Shaping a minibinder for GspH

How can a small protein cover oily side chains while satisfying the charges beside them? This site on the type II transport protein GspH, from Acinetobacter stercoris, poses that problem: a helix displays greasy residues among lysines, with polar groups nearby. All structures and binding outcomes here come from computational prediction rather than measurement.

The target sequence is: MYRQEMNKIYQTIKHDIVFAKINALSQHQNIIICPSENFLICENNYWHKGMLIFVDKNMNKERDSTEKILLSSKTNLKYGTLIWKGFGNDQVLRFRSDNGLPLDSNGTFHYSAKDPDYSLNIYVSRMAQTRFEKTGK

The starting binder, 64 residues long, is: DDEAEQREFFEQILAVYEELIAKLAALRASPERGSPEVQRKIRQTEMNIDSLRRDLSEHPYGLN

This is the structural model for those sequences.
Amino acid sequence: MYRQEMNKIYQTIKHDIVFAKINALSQHQNIIICPSENFLICENNYWHKGMLIFVDKNMNKERDSTEKILLSSKTNLKYGTLIWKGFGNDQVLRFRSDNGLPLDSNGTFHYSAKDPDYSLNIYVSRMAQTRFEKTGK
Amino acid sequence: DDEAEQREFFEQILAVYEELIAKLAALRASPERGSPEVQRKIRQTEMNIDSLRRDLSEHPYGLN
Repeated sequence: MYRQEMNKIYQTIKHDIVFAKINALSQHQNIIICPSENFLICENNYWHKGMLIFVDKNMNKERDSTEKILLSSKTNLKYGTLIWKGFGNDQVLRFRSDNGLPLDSNGTFHYSAKDPDYSLNIYVSRMAQTRFEKTGK
Repeated sequence: DDEAEQREFFEQILAVYEELIAKLAALRASPERGSPEVQRKIRQTEMNIDSLRRDLSEHPYGLN
């Protein structure tokens, strides 16, 4: 079960990053990915429950009722925690409307499983490319 | 996991990729292509095309 969750969280993050990038490019709008359990607003420290992907119209990195939700991505992790370590203190990734890229939102997702053999660092580059590295060895 | 969802997502990536190819051609044909602004858009579009090409090549289940 640990290996299945480890693989699934990487694939989920990769999918959601590409999803945000292509929507930022095709719709010419700023797109935010943030943690959320309720899928209505961003909720810090809830990456292990879910991610909310929405159009950020007013550049404030917070979701309000006028901003369209594009995807509600459940993570529902059972065997580990997930944290985002990016630039600054906020827990968001922003894909810019002018280039579709997270130029100021590159960083690392740290998936820390109860069994550390199944822990990952998931790197997100400035070009929205993902790769992973196991940390439990 | 779902073949239909994976194929649909692959097709979405491909559609944006093809849109960017057309955009690049239009930018390169622009009478204003010598301007710094158009040159910046060309470089950005080229980078995005390369990024999406990589995403398409790494999508192993787009045809399953």

The binder's first helix lays Phe9, Ile13 and Val16 against the target helix. Its second helix, including Asn48, Ser51, Asp55 and Glu58, faces target Lys14, Lys21, Asn99 and Gln129. Each candidate mutates the current lead, the best binder so far, which stays in place unless beaten.

With glutamine 12 to lysine, leucine 20 to methionine and glutamate 58 to leucine, does the binder become less sticky? Yes, it is predicted to. Position 12 still only grazes target Ile22, position 20 loses its faint touch on target Leu25, and Leu58 cannot keep the salt bridge to target Lys14. That lost charge pair is a plausible cause, though it is not tested alone.

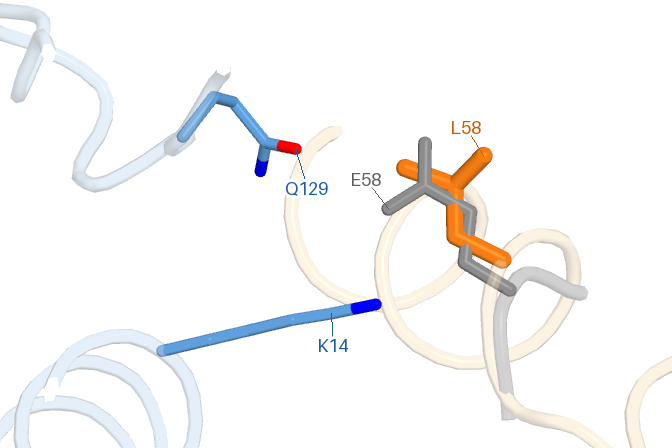
Glutamate 58 to leucine, with the old side chain gray, the new one orange, and target Lys14 and Gln129 blue. Each close-up shows one of several predicted models, with close polar atoms joined by dashes; the description keeps to bonds found in a majority of the models.

How does phenylalanine 9 to valine change binding? It severely erodes predicted binding. Phe9 rests against target His15, Val18 and Phe19, whereas the valine variant cannot be placed reliably. A small branched side chain probably cannot span the patch that the ring covers.

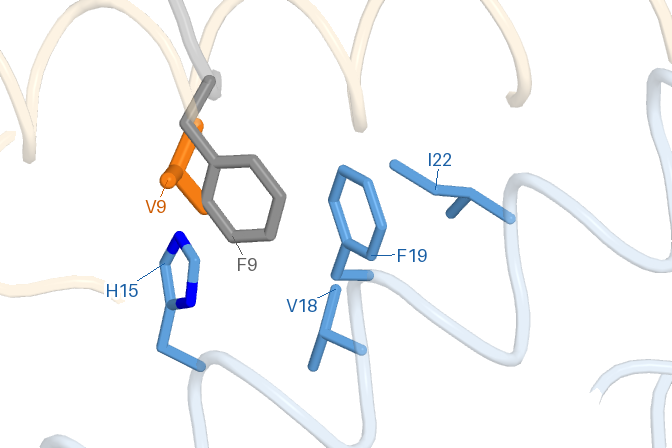
Phenylalanine 9 to valine, with target His15, Val18, Phe19 and Ile22.

Do isoleucine 13 to phenylalanine, arginine 54 to histidine and aspartate 55 to tyrosine make a better binder? No, a far worse one in the prediction. Phe13 and His54 keep their predecessors' packing partners, but Tyr55 gives up the salt bridge to target Lys21. The binder shifts, and its Ser51 loses hydrogen bonds to target Lys21 and Gln129. New bonds, including one from His54 to the target's Thr130 backbone, apparently cannot compensate.

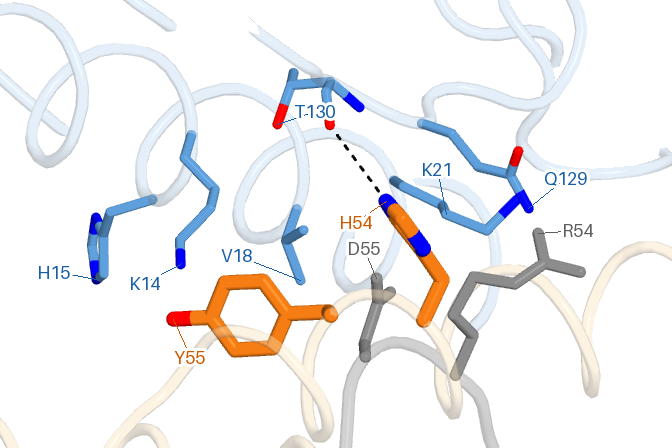
Aspartate 55 to tyrosine and arginine 54 to histidine, with target Lys14, Val18, Lys21, Gln129 and Thr130.

Would you expect histidine 59 to phenylalanine to loosen the binder's hold? No, the modelled hold tightens, and this candidate becomes the current lead. Neither side chain at this loop position makes lasting contact with the target, so the contacts leave the gain unexplained.

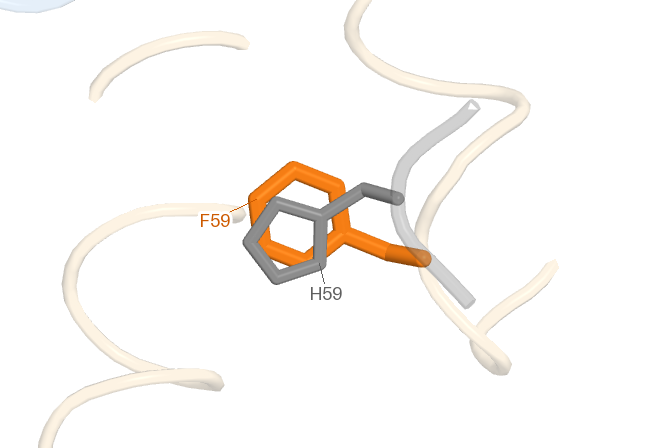
Histidine 59 to phenylalanine, with no target residue near enough to draw.

Does glutamine 12 to methionine make the binder less sticky? No, predicted stickiness is about equal, and the mutation is not kept. Gln12 on the first helix only brushes target Ile22, while methionine settles against both Phe19 and Ile22. Extra greasy contact here seems to add little.

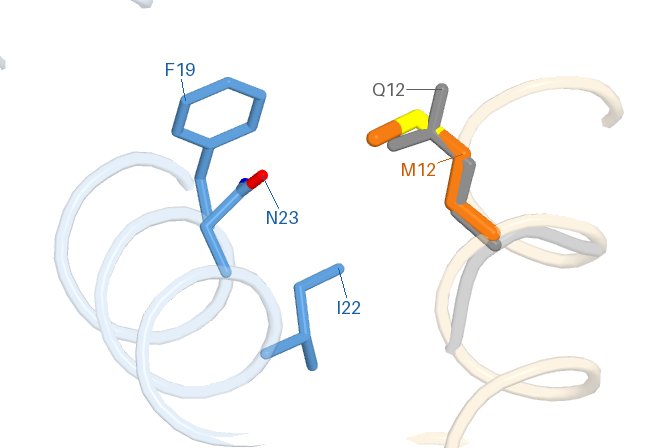
Glutamine 12 to methionine, with target Phe19, Ile22 and Asn23.

What do phenylalanine 9 to leucine, isoleucine 13 to tryptophan and aspartate 55 to threonine do to binding? They sharply weaken it in the model, and no dependable arrangement emerges. Losing the ring, crowding target Val18 and Ile22, or removing the charge opposite target Lys21 could each contribute.

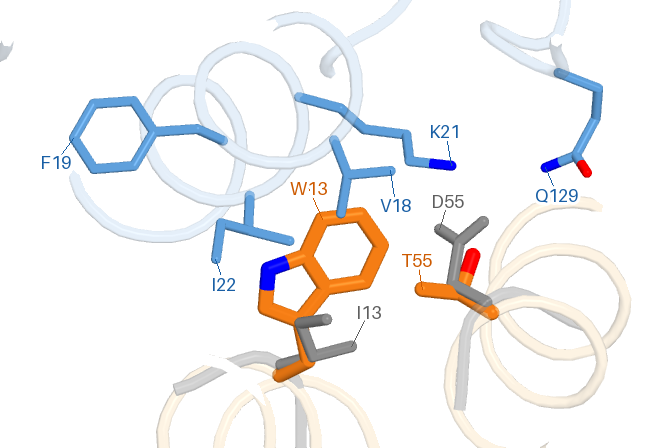
Isoleucine 13 to tryptophan and aspartate 55 to threonine, overlaid on the earlier pose, with target Val18, Phe19, Lys21 and Ile22.

Is a candidate with valine 16 to aspartate, glutamate 19 to asparagine and glutamate 58 to tryptophan a better binder? No, it is computed to be far worse, and its placement is uncertain. Glu19 only skims target Ser26, so likelier causes are a charge introduced beside oily target Leu25 and a charge removed opposite target Lys14.

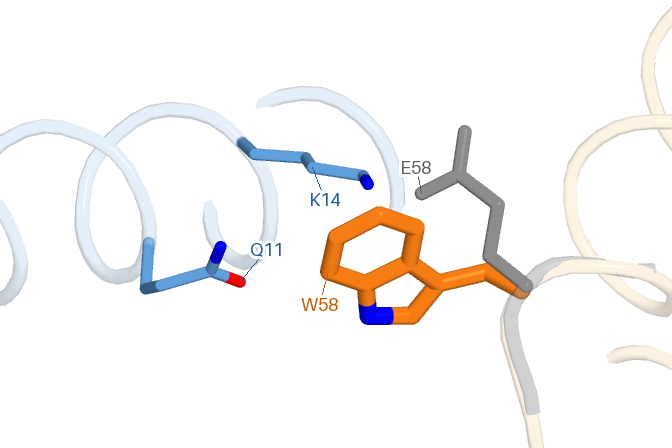
Glutamate 58 to tryptophan, overlaid on the earlier pose, with target Gln11 and Lys14.

Would aspartate 1 to serine, methionine 47 to leucine and leucine 63 to phenylalanine loosen the hold? No, they tighten the predicted hold, and all three join Phe59 in the current lead. Loop positions 1 and 63 have no regular target partner, and Leu47 touches target Met127 less than methionine does. Binder Asn48 gains packing against target Leu25, while binder Arg54 loses a hydrogen bond to target Gln129. These changes neither clearly explain the gain nor single out a mutation.

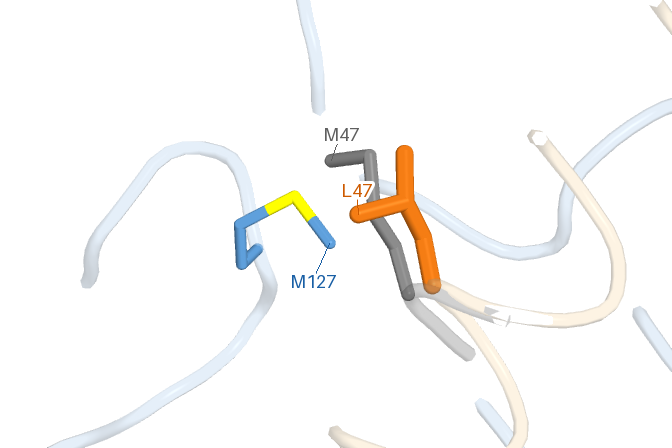
Methionine 47 to leucine, with target Met127.

With leucine 20 to isoleucine, glutamine 44 to serine and glutamate 58 to isoleucine, is the binder less sticky? Yes, according to the prediction. Ile20 loses a light touch on target Leu25, and the short Ser44 scarcely reaches target Asn99. Ile58 lies against target Lys14 without pairing with its charge, again hinting that the salt bridge matters.

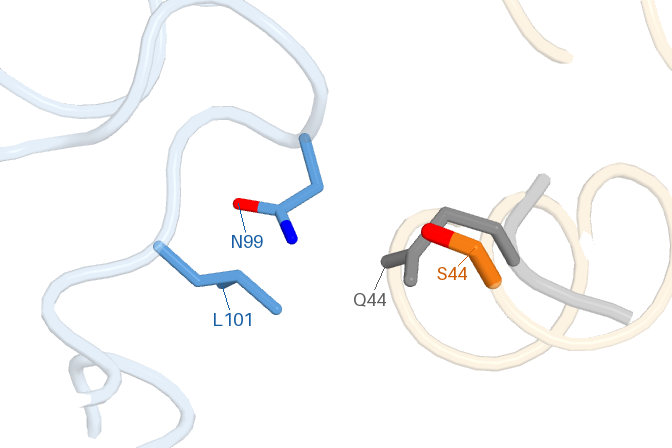
Glutamine 44 to serine, with target Asn99 and Leu101.

How do phenylalanine 9 to tyrosine, asparagine 48 to lysine and arginine 54 to glutamine affect binding? Predicted binding falls steeply, leaving no trustworthy pose. Tyrosine brings a hydroxyl to a largely oily patch, and lysine replaces an amide bonded to the target's Asn99 backbone. Either could matter more than losing Arg54's faint contact with target Gln129.

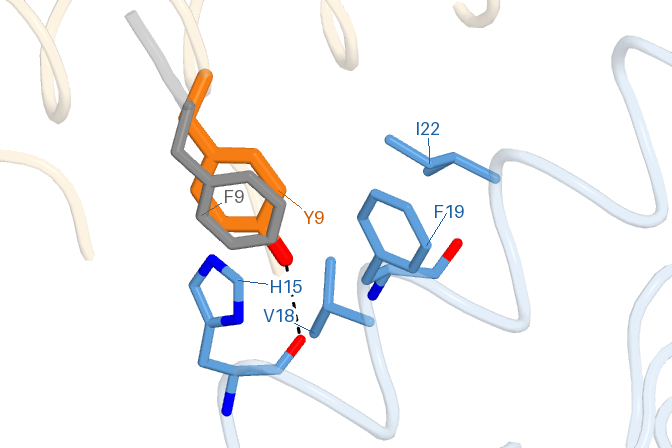
Phenylalanine 9 to tyrosine, with target His15, Val18, Phe19 and Ile22.

Would you agree that aspartate 55 to alanine makes a better binder? No, it is predicted to bind far worse. Alanine loses both the packing against target Val18 and the salt bridge to target Lys21. Binder Ser51 also lets go of target Gln129, and binder Leu52 of target Lys21, suggesting that the aspartate steadies its neighbours too.

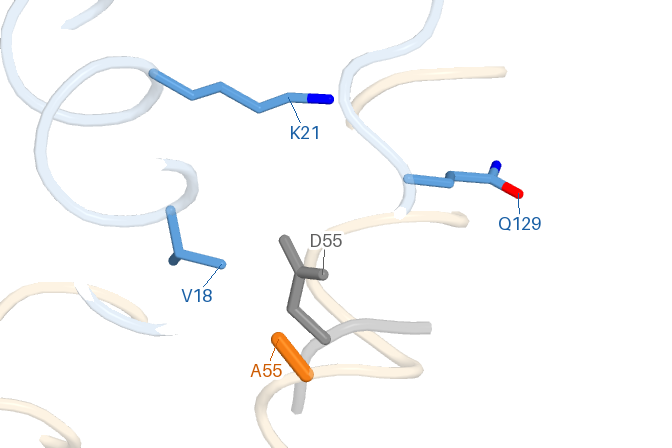
Aspartate 55 to alanine, with target Val18, Lys21 and Gln129.

Should phenylalanine 9 to lysine, leucine 52 to phenylalanine and aspartate 55 to asparagine loosen the hold? Yes, the computed hold loosens greatly, with no reliable fit. Lys9 offers a charge to the greasy patch, while target Lys21 is offered a bulkier neighbour and a neutral partner. Any of these may be responsible.

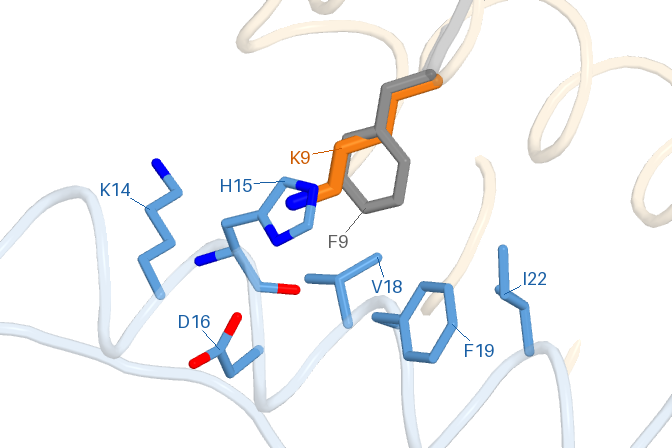
Phenylalanine 9 to lysine, overlaid on the earlier pose, with target His15, Val18, Phe19 and Ile22.

Does asparagine 48 to glutamine leave the binder less sticky? No, it is about as sticky in the model, so Asn48 stays. The longer amide still rests on target Leu25 and bonds to the target's Asn99 backbone. Preserving that role may explain the tie, although contacts elsewhere rearrange.

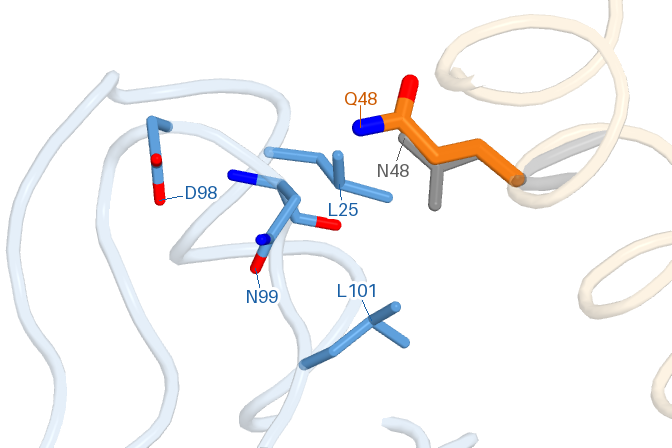
Asparagine 48 to glutamine, with target Leu25, Asp98, Asn99 and Leu101.

What does valine 16 to alanine do to binding? It erodes predicted binding. Valine bridges target Ile22 and Leu25, but alanine reaches only Ile22, and binder Ile13 loses its own contact with that residue. Valine's extra carbons appear to help seat the first helix.

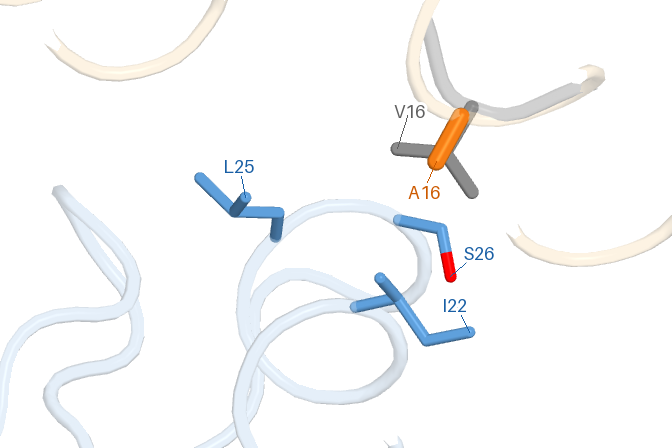
Valine 16 to alanine, with target Ile22, Leu25 and Ser26.

Does serine 57 to glycine give a better binder than the current lead? No, it is modelled as worse. Neither residue steadily touches the target. Elsewhere, binder Phe59 and Arg54 gain contacts while binder Asn48 and Leu52 lose packing, which offers no clear explanation. Glycine's flexibility may unsettle the second helix.

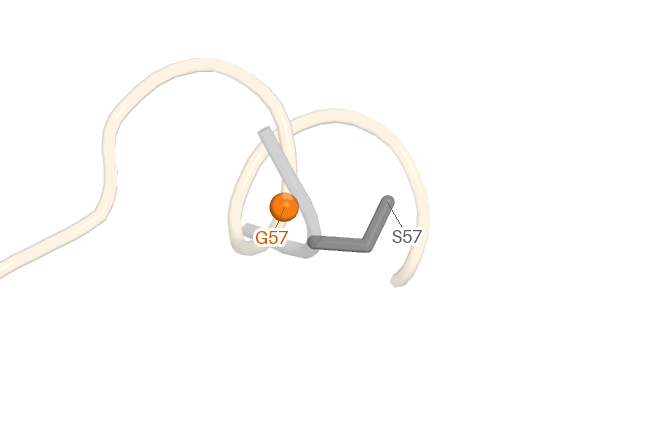
Serine 57 to glycine, with no target residue near enough to draw.

Would you expect glutamine 44 to histidine, aspartate 55 to tyrosine and glutamate 58 to tryptophan to loosen the hold? Yes, the predicted hold is far looser. His44 only grazes the target loop around Asn99. Tyr55 hydrogen bonds to target Lys21 and Trp58 covers target Lys14 and Val18, but both salt bridges are gone. Rings seem poor substitutes for these acids.

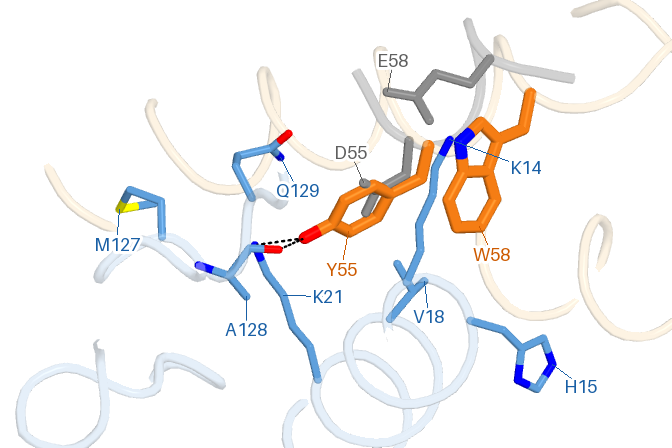
Aspartate 55 to tyrosine and glutamate 58 to tryptophan, with target Lys14, Val18, Lys21 and Ala128.

With glutamate 19 to glutamine, does the binder become less sticky? No, computed stickiness is about the same, and the current lead stands. Both side chains merely brush target Ser26 from the first helix, so this charge probably contributes little.

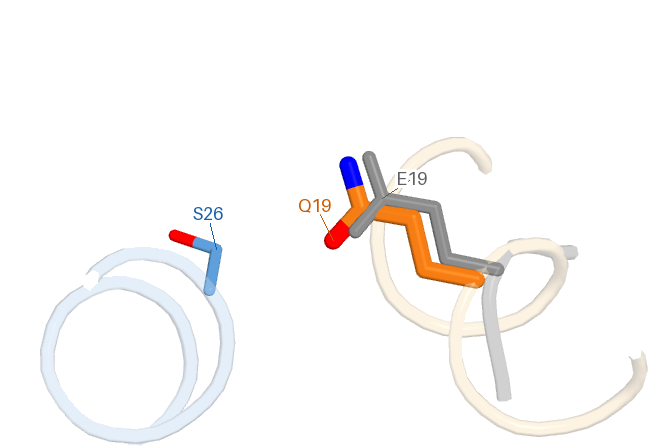
Glutamate 19 to glutamine, with target Ser26.

The best design overall carries aspartate 1 to serine, methionine 47 to leucine, histidine 59 to phenylalanine and leucine 63 to phenylalanine. It is predicted to bind better than the start, with a confidently modelled interface.

Its sequence is: SDEAEQREFFEQILAVYEELIAKLAALRASPERGSPEVQRKIRQTELNIDSLRRDLSEFPYGFN

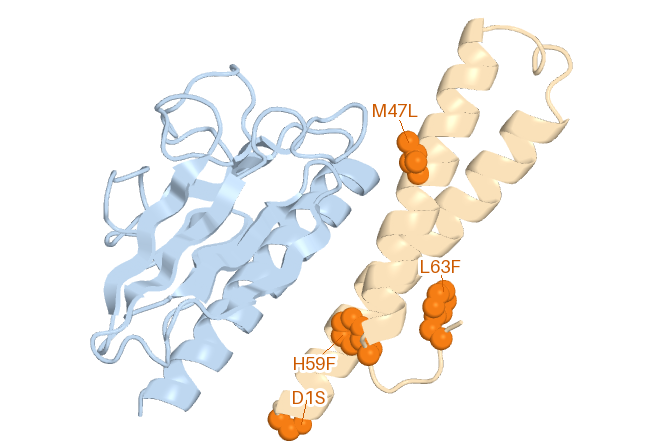
The final complex, with the target pale blue, the binder pale orange, and side chains that differ from the start as orange spheres.

What does this target want from a binder? On the first helix, the predictions favor phenylalanine at 9 against target His15, Val18 and Phe19, with branched, oily Ile13 and Val16 extending the cover over target Ile22 and Leu25. On the second, they favor aspartate at 55 for target Lys21 and, less certainly, glutamate at 58 for target Lys14. Either amide serves at 48. Binder Gln44, Ser51 and Leu52 complete the interface, though none is tested alone.

The predictions disfavor shrinking binder positions 9 or 16, removing the charge at 55, and putting glycine at 57. They favor keeping the oily strip and charge pairs intact while exploring the binder's loops and edges, where the gains arise for reasons the contacts do not reveal.